# Fitting a minibinder to a Flavobacterium lipid-binding hydrolase

This site on a lipid-binding hydrolase from Flavobacterium poses a mixed chemical problem. Its strands place aromatic rings and a methionine among acidic side chains, beside a glycine-rich loop. A binder has to cover the greasy groups while leaving the polar ones either water or a new partner.

Target sequence: MKILKNNIIKLLFGLLIFASFTSCDEGGNPDAGGTTTEAYAGDWFITITDAAGKVQVDHALHATYNTAANDNTMWVDDWTDKPKNKPVGWYLMSKITVNLENGTFSAPSQANLNDPGSTVTITDGKFEKGAGLSKSGKAVDKISFKATFSYAPSDVLTFTGVKRTGFLEDEY

Starting minibinder, 71 residues: MTGEEAAELALDYLGQDYDPDRVIDAALMYRDGYRNAYLVIILYYDEDDDRERLAHLRVDKDGNVYLEDIR

Every structure and binding effect described here is a computational prediction, not a measurement.

Initially, the binder's first strand sets I24, D25 and A27 against a patch formed by target T67, A68 and W75. The following loop, including Y30 and R31, reaches target A32, G33, T35, D43 and Y65. Binder L39, L54 and H56 meet target Y65, L113 and M93, respectively, and binder R71 pairs with target D77.

Each design alters the parent sequence, meaning the best binder so far. All substitutions are in the binder.

## Design 1: R31->L and N36->V

With R31->L and N36->V, the binder is predicted to hold the target less firmly. Loop residue R31 forms a salt bridge with target D43 and leans on target Y65, while N36 grazes the glycine-rich loop. Neither hydrophobic replacement finds a lasting contact, and the binder shifts. Losing the charge pair is a plausible cause, though the two substitutions are not separated. Both are dropped.

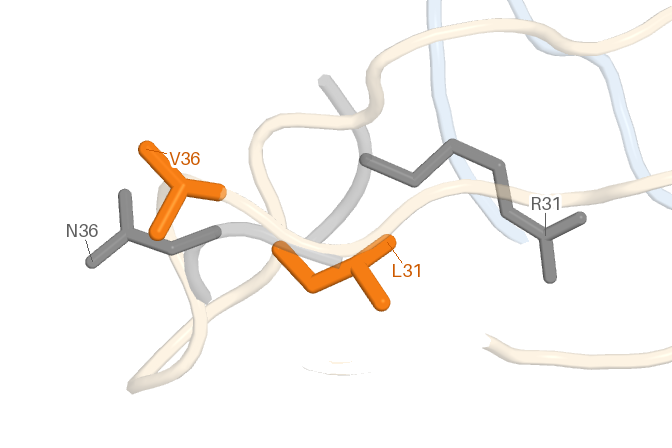
R31->L and N36->V, with old side chains gray and new ones orange; target residues, blue in other close-ups, are too distant to appear. Only one of the repeated predictions is pictured each time, with dashes for its possible hydrogen bonds; the text goes by what most predictions agree on, which may be fewer bonds.

## Design 2: Y30->W

The modeled complex suggests that Y30->W leaves binding about the same as in the parent sequence. The larger ring at this loop position still lies against target A32 and G33, but exchanges target T35 for E38. The trade appears even, and tyrosine stays.

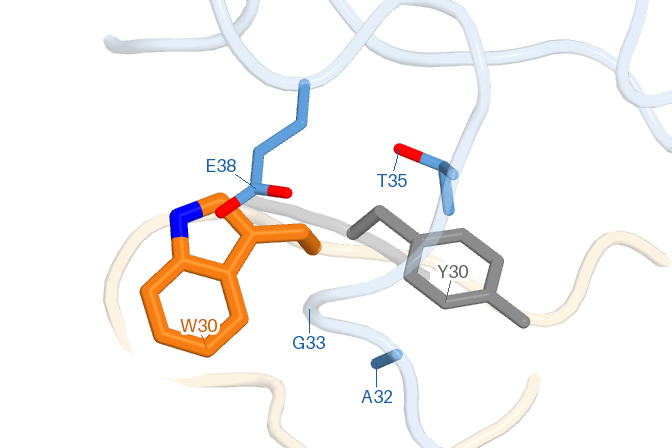
Y30->W with target A32, G33, T35 and E38.

## Design 3: A26->L

When it comes to A26->L, predicted binding gets far worse. A26, in the first strand, only brushes target A68, yet with leucine the binder cannot be placed reliably. Its sparse contacts do not explain this, but the position may lack room for more than a methyl group. Alanine stays.

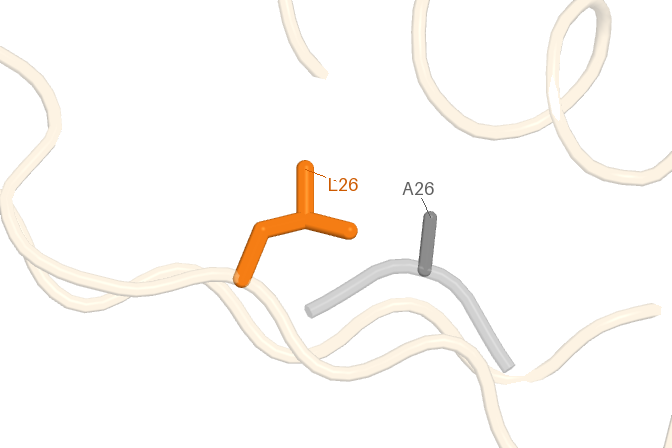
A26->L overlaid on the parent's pose, with no target residue near enough to draw.

## Design 4: A37->S and I70->L

A37->S with I70->L is expected to strengthen the complex. Neither loop position 37 nor position 70 in the fourth strand touches the target consistently, before or after. The binder settles differently, however, bringing its I41 against target M93 and its H56 into a hydrogen bond with target D77. The benefit seems indirect and cannot be assigned to either substitution. Both enter the parent sequence.

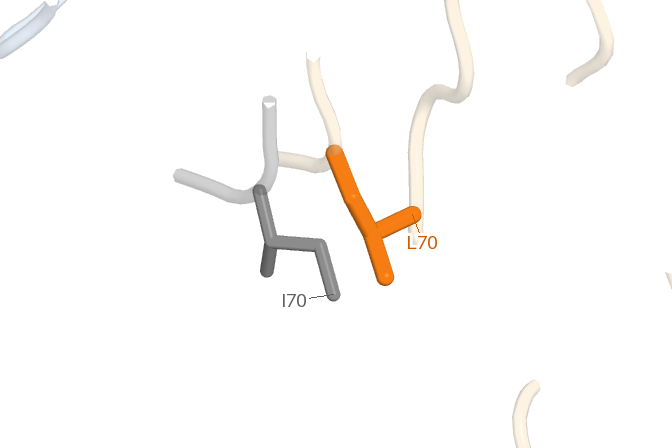
I70->L, with no target residue near enough to draw.

## Design 5: D25->V and A26->G

As I read the prediction, D25->V with A26->G is a large loss for binding. In the first strand, D25 nestles against target T67, A68 and W75, hydrogen bonding to W75 and the backbone of A68. Valine's side chain can make neither bond, and glycine may loosen the strand. No trustworthy arrangement emerges, and the pair is discarded.

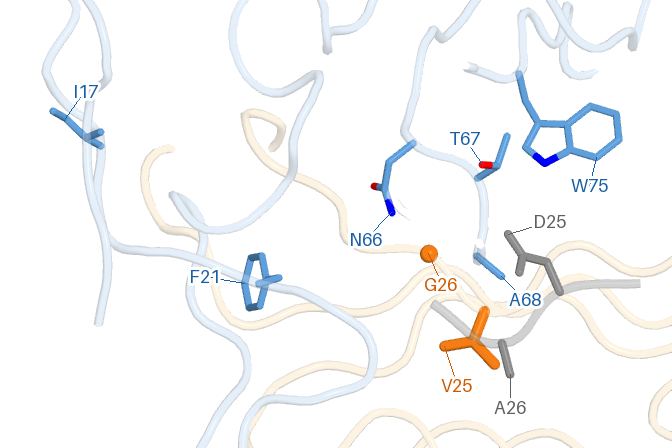
D25->V and A26->G with target residues including F21, T67, A68 and W75.

## Design 6: D25->Y

With D25->Y alone, the binder is predicted to grip the target far less firmly. Its placement becomes uncertain, so tyrosine's contacts are unknown. Tyrosine can hydrogen bond, but its hydroxyl sits beyond a bulky ring and probably cannot reproduce the compact aspartate's bonds to target A68 and W75. Aspartate stays.

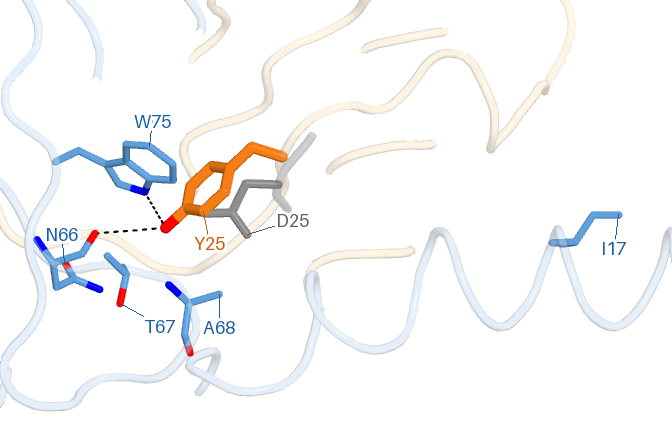
D25->Y with target I17, N66, T67, A68 and W75.

## Design 7: D25->M and A26->V

Modeling suggests that D25->M with A26->V greatly loosens binding relative to the parent sequence. Again there is no dependable complex to inspect. Methionine is flexible but lacks aspartate's oxygen acceptors, while valine adds bulk where alanine skims target F21 and A68. Either could be responsible, and neither is kept.

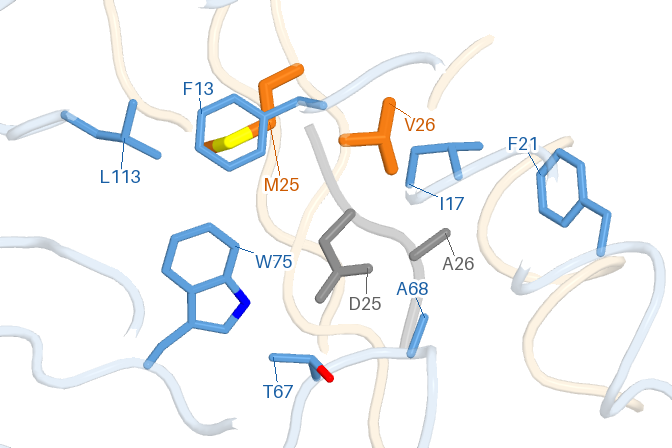
D25->M and A26->V overlaid on the parent's pose, with target residues including F21, T67, A68 and W75.

## Design 8: H56->V

As for H56->V, predicted binding stays roughly where it was. This third-strand histidine hydrogen bonds to target Y65 and D77 and rests on target M93. Valine gives those up and, as the binder moves, meets target W79. The new hydrophobic contact may compensate, suggesting that these hydrogen bonds are replaceable. The parent sequence keeps histidine.

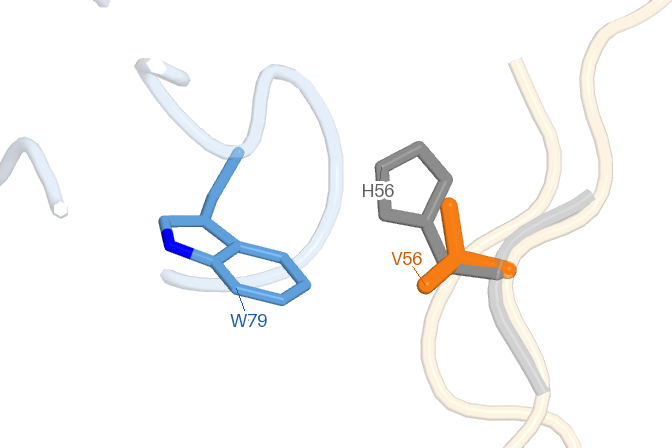
H56->V with target W79.

## Design 9: A26->V

A26->V by itself is expected to weaken the complex severely. Even with its D25 intact, the binder has no convincing placement. Valine generally suits strands, so crowding near target F21 and A68, or within the binder, is the likelier explanation, and it also fits the leucine result. Alanine stays.

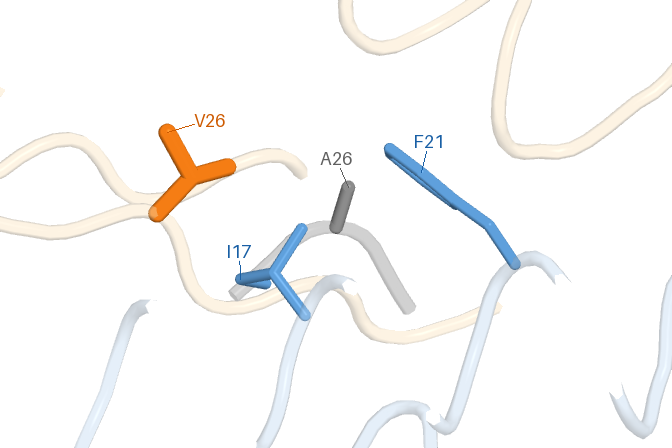
A26->V overlaid on the parent's pose, with target I17 and F21.

## Design 10: H56->R and D69->Y

I read H56->R with D69->Y as a predicted loss for binding. R56 forms a salt bridge with target D77 and touches target W79. In the fourth strand, position 69 leaves target W79 for T80, D81 and N114, hydrogen bonding to the last.

Meanwhile, binder R71 loses its salt bridge to target D77 and its former contacts with target N114, gaining only a bond to that residue's backbone. The newcomers may be competing for partners already engaged. Both are dropped.

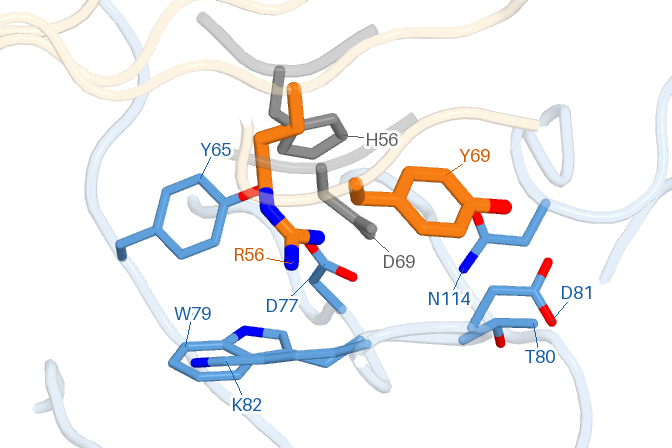
H56->R and D69->Y with target residues including D77, W79, T80, D81 and N114.

## Design 11: L43->P

With L43->P, the modeled binder holds the target less firmly. Neither residue makes a persistent target contact here, but proline lacks a backbone NH and probably distorts the second strand. The binder shifts: its I24 gains target L113, while its I41 leaves target M93 and its H56 loses the bond to target D77. Leucine stays.

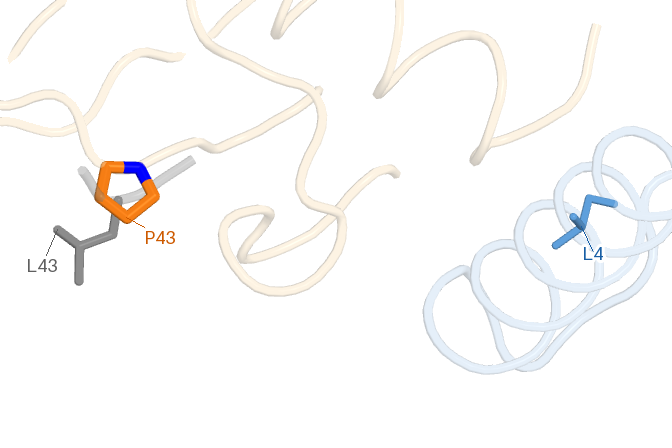
L43->P with target L4.

## Design 12: L54->F and E68->D

The modeled complex suggests that L54->F with E68->D loosens binding. In the third strand, phenylalanine keeps leucine's contact with target L113 and adds P116. In the fourth, D68 turns a glancing approach to target K82 into a salt bridge. The binder also moves, its R31 reaching target W79 and its H56 losing the bond to target D77. These mostly added contacts do not readily explain the decline. Neither substitution is kept.

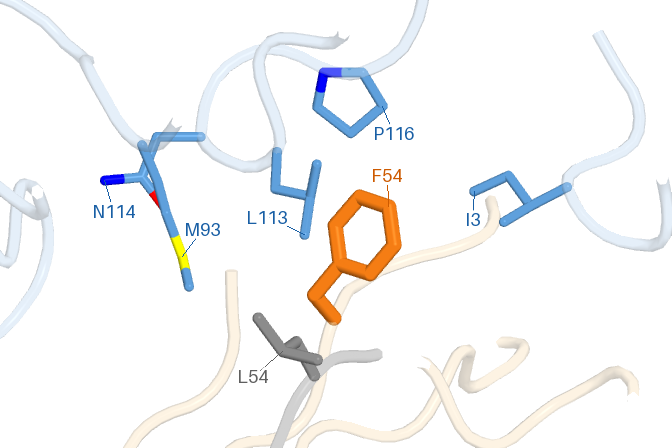
L54->F with target residues including M93, L113, N114 and P116.

## Design 13: D21->E and Y30->W

When it comes to D21->E with Y30->W, predicted binding gets better. First-strand position 21 merely grazes the target, at K10 before and I9 after. Binder Y30 lies along target G33, G34 and T35, whereas W30 covers target P30, A32, G34 and E38 and hydrogen bonds to E38. An indole suits this loop, offering a flat face and an NH donor.

The binder shifts, and its H56 loses the bond to target D77. Because Y30->W alone is about neutral in an earlier parent, the gain may depend on E21 or the intervening substitutions. E21 and W30 both carry forward.

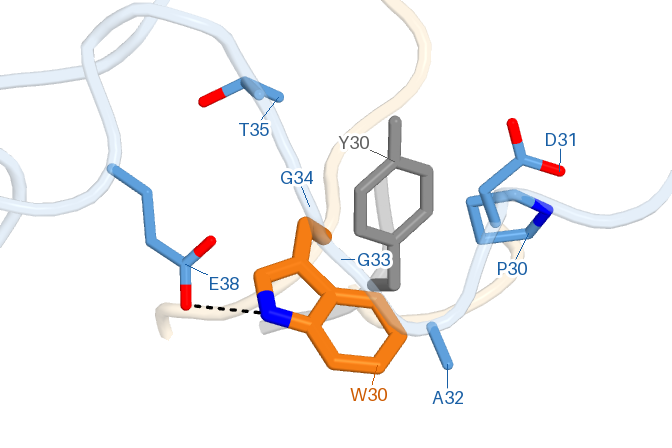
Y30->W with target P30 through T35 and E38.

## Design 14: A26->Y and R31->Y

A26->Y with R31->Y is expected to weaken the complex drastically. In this parent, binder R31 only skims target A41 and G42, and A26 brushes target F21 and A68. The variant has no reliable placement. Bulk at position 26 fits the earlier losses, though removing arginine may contribute. Both are discarded.

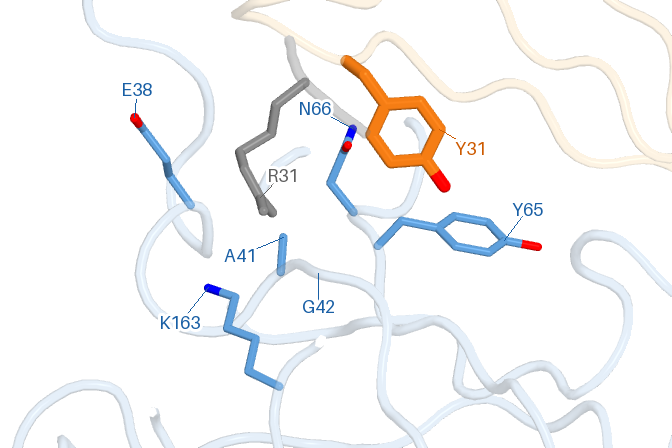
R31->Y overlaid on the parent's pose, with target residues including A41, G42, Y65 and N66.

## Design 15: A27->G

The way I see the prediction, A27->G is a gain for binding. This first-strand alanine presses on target T67 and A68, while glycine hardly reaches A68. As the binder resettles, its M29 gains target A68, its W30 makes a backbone hydrogen bond with target N66, and its R31 hydrogen bonds to target Y65, although its R71 no longer rests against target N114. Removing a methyl group may give the adjoining loop the room or flexibility to fit. Glycine is kept.

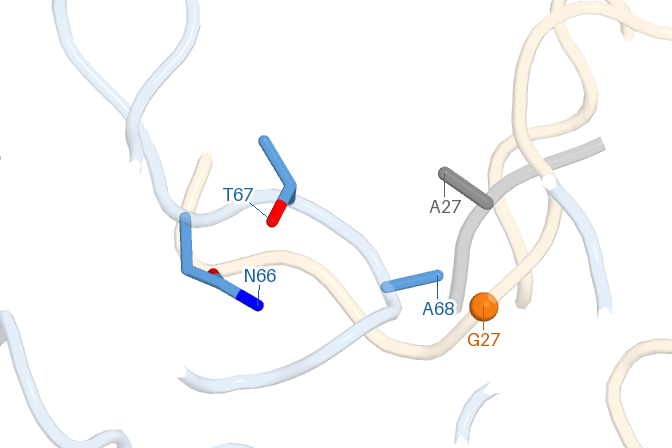
A27->G with target N66, T67 and A68.

## What this target wants

Design 15 is the best overall, with a confidently modeled interface and predicted binding far better than at the start. It carries D21->E, A27->G, Y30->W, A37->S and I70->L.

Final sequence: MTGEEAAELALDYLGQDYDPERVIDAGLMWRDGYRNSYLVIILYYDEDDDRERLAHLRVDKDGNVYLEDLR

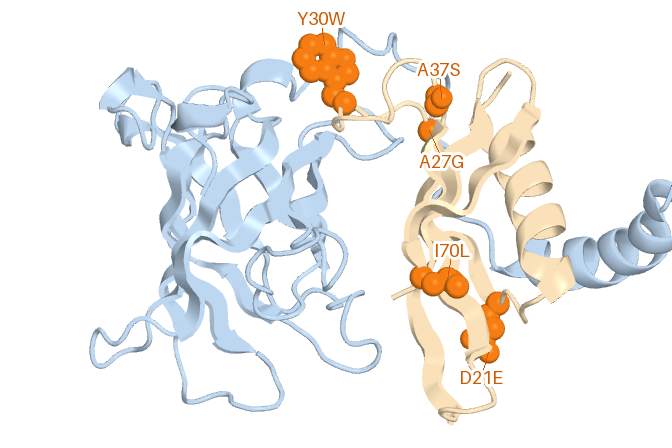
The final complex, with the target pale blue, the binder pale orange and side chains that differ from the start as orange spheres.

The predictions favor a compact first strand on the binder: aspartate at 25 to hydrogen bond with target A68 and W75, alanine at 26 and glycine at 27. In the next loop, they favor backbone bonds to target N66, an aromatic at 30 against the glycine-rich loop, and arginine at 31, which ends up engaging target Y65, D77 and W79.

Hydrophobic binder residues I24, M29, L39, I41, L43 and L54 together cover target Y65, W75, M93, L113 and P116, while binder R71 supplies a positive partner for target D77. Binder position 56 accepts histidine or valine.

The predictions argue against replacing the binder's D25, enlarging its A26 or putting proline at 43. More tentatively, they discourage removing its R31 or adding contacts that displace its R71.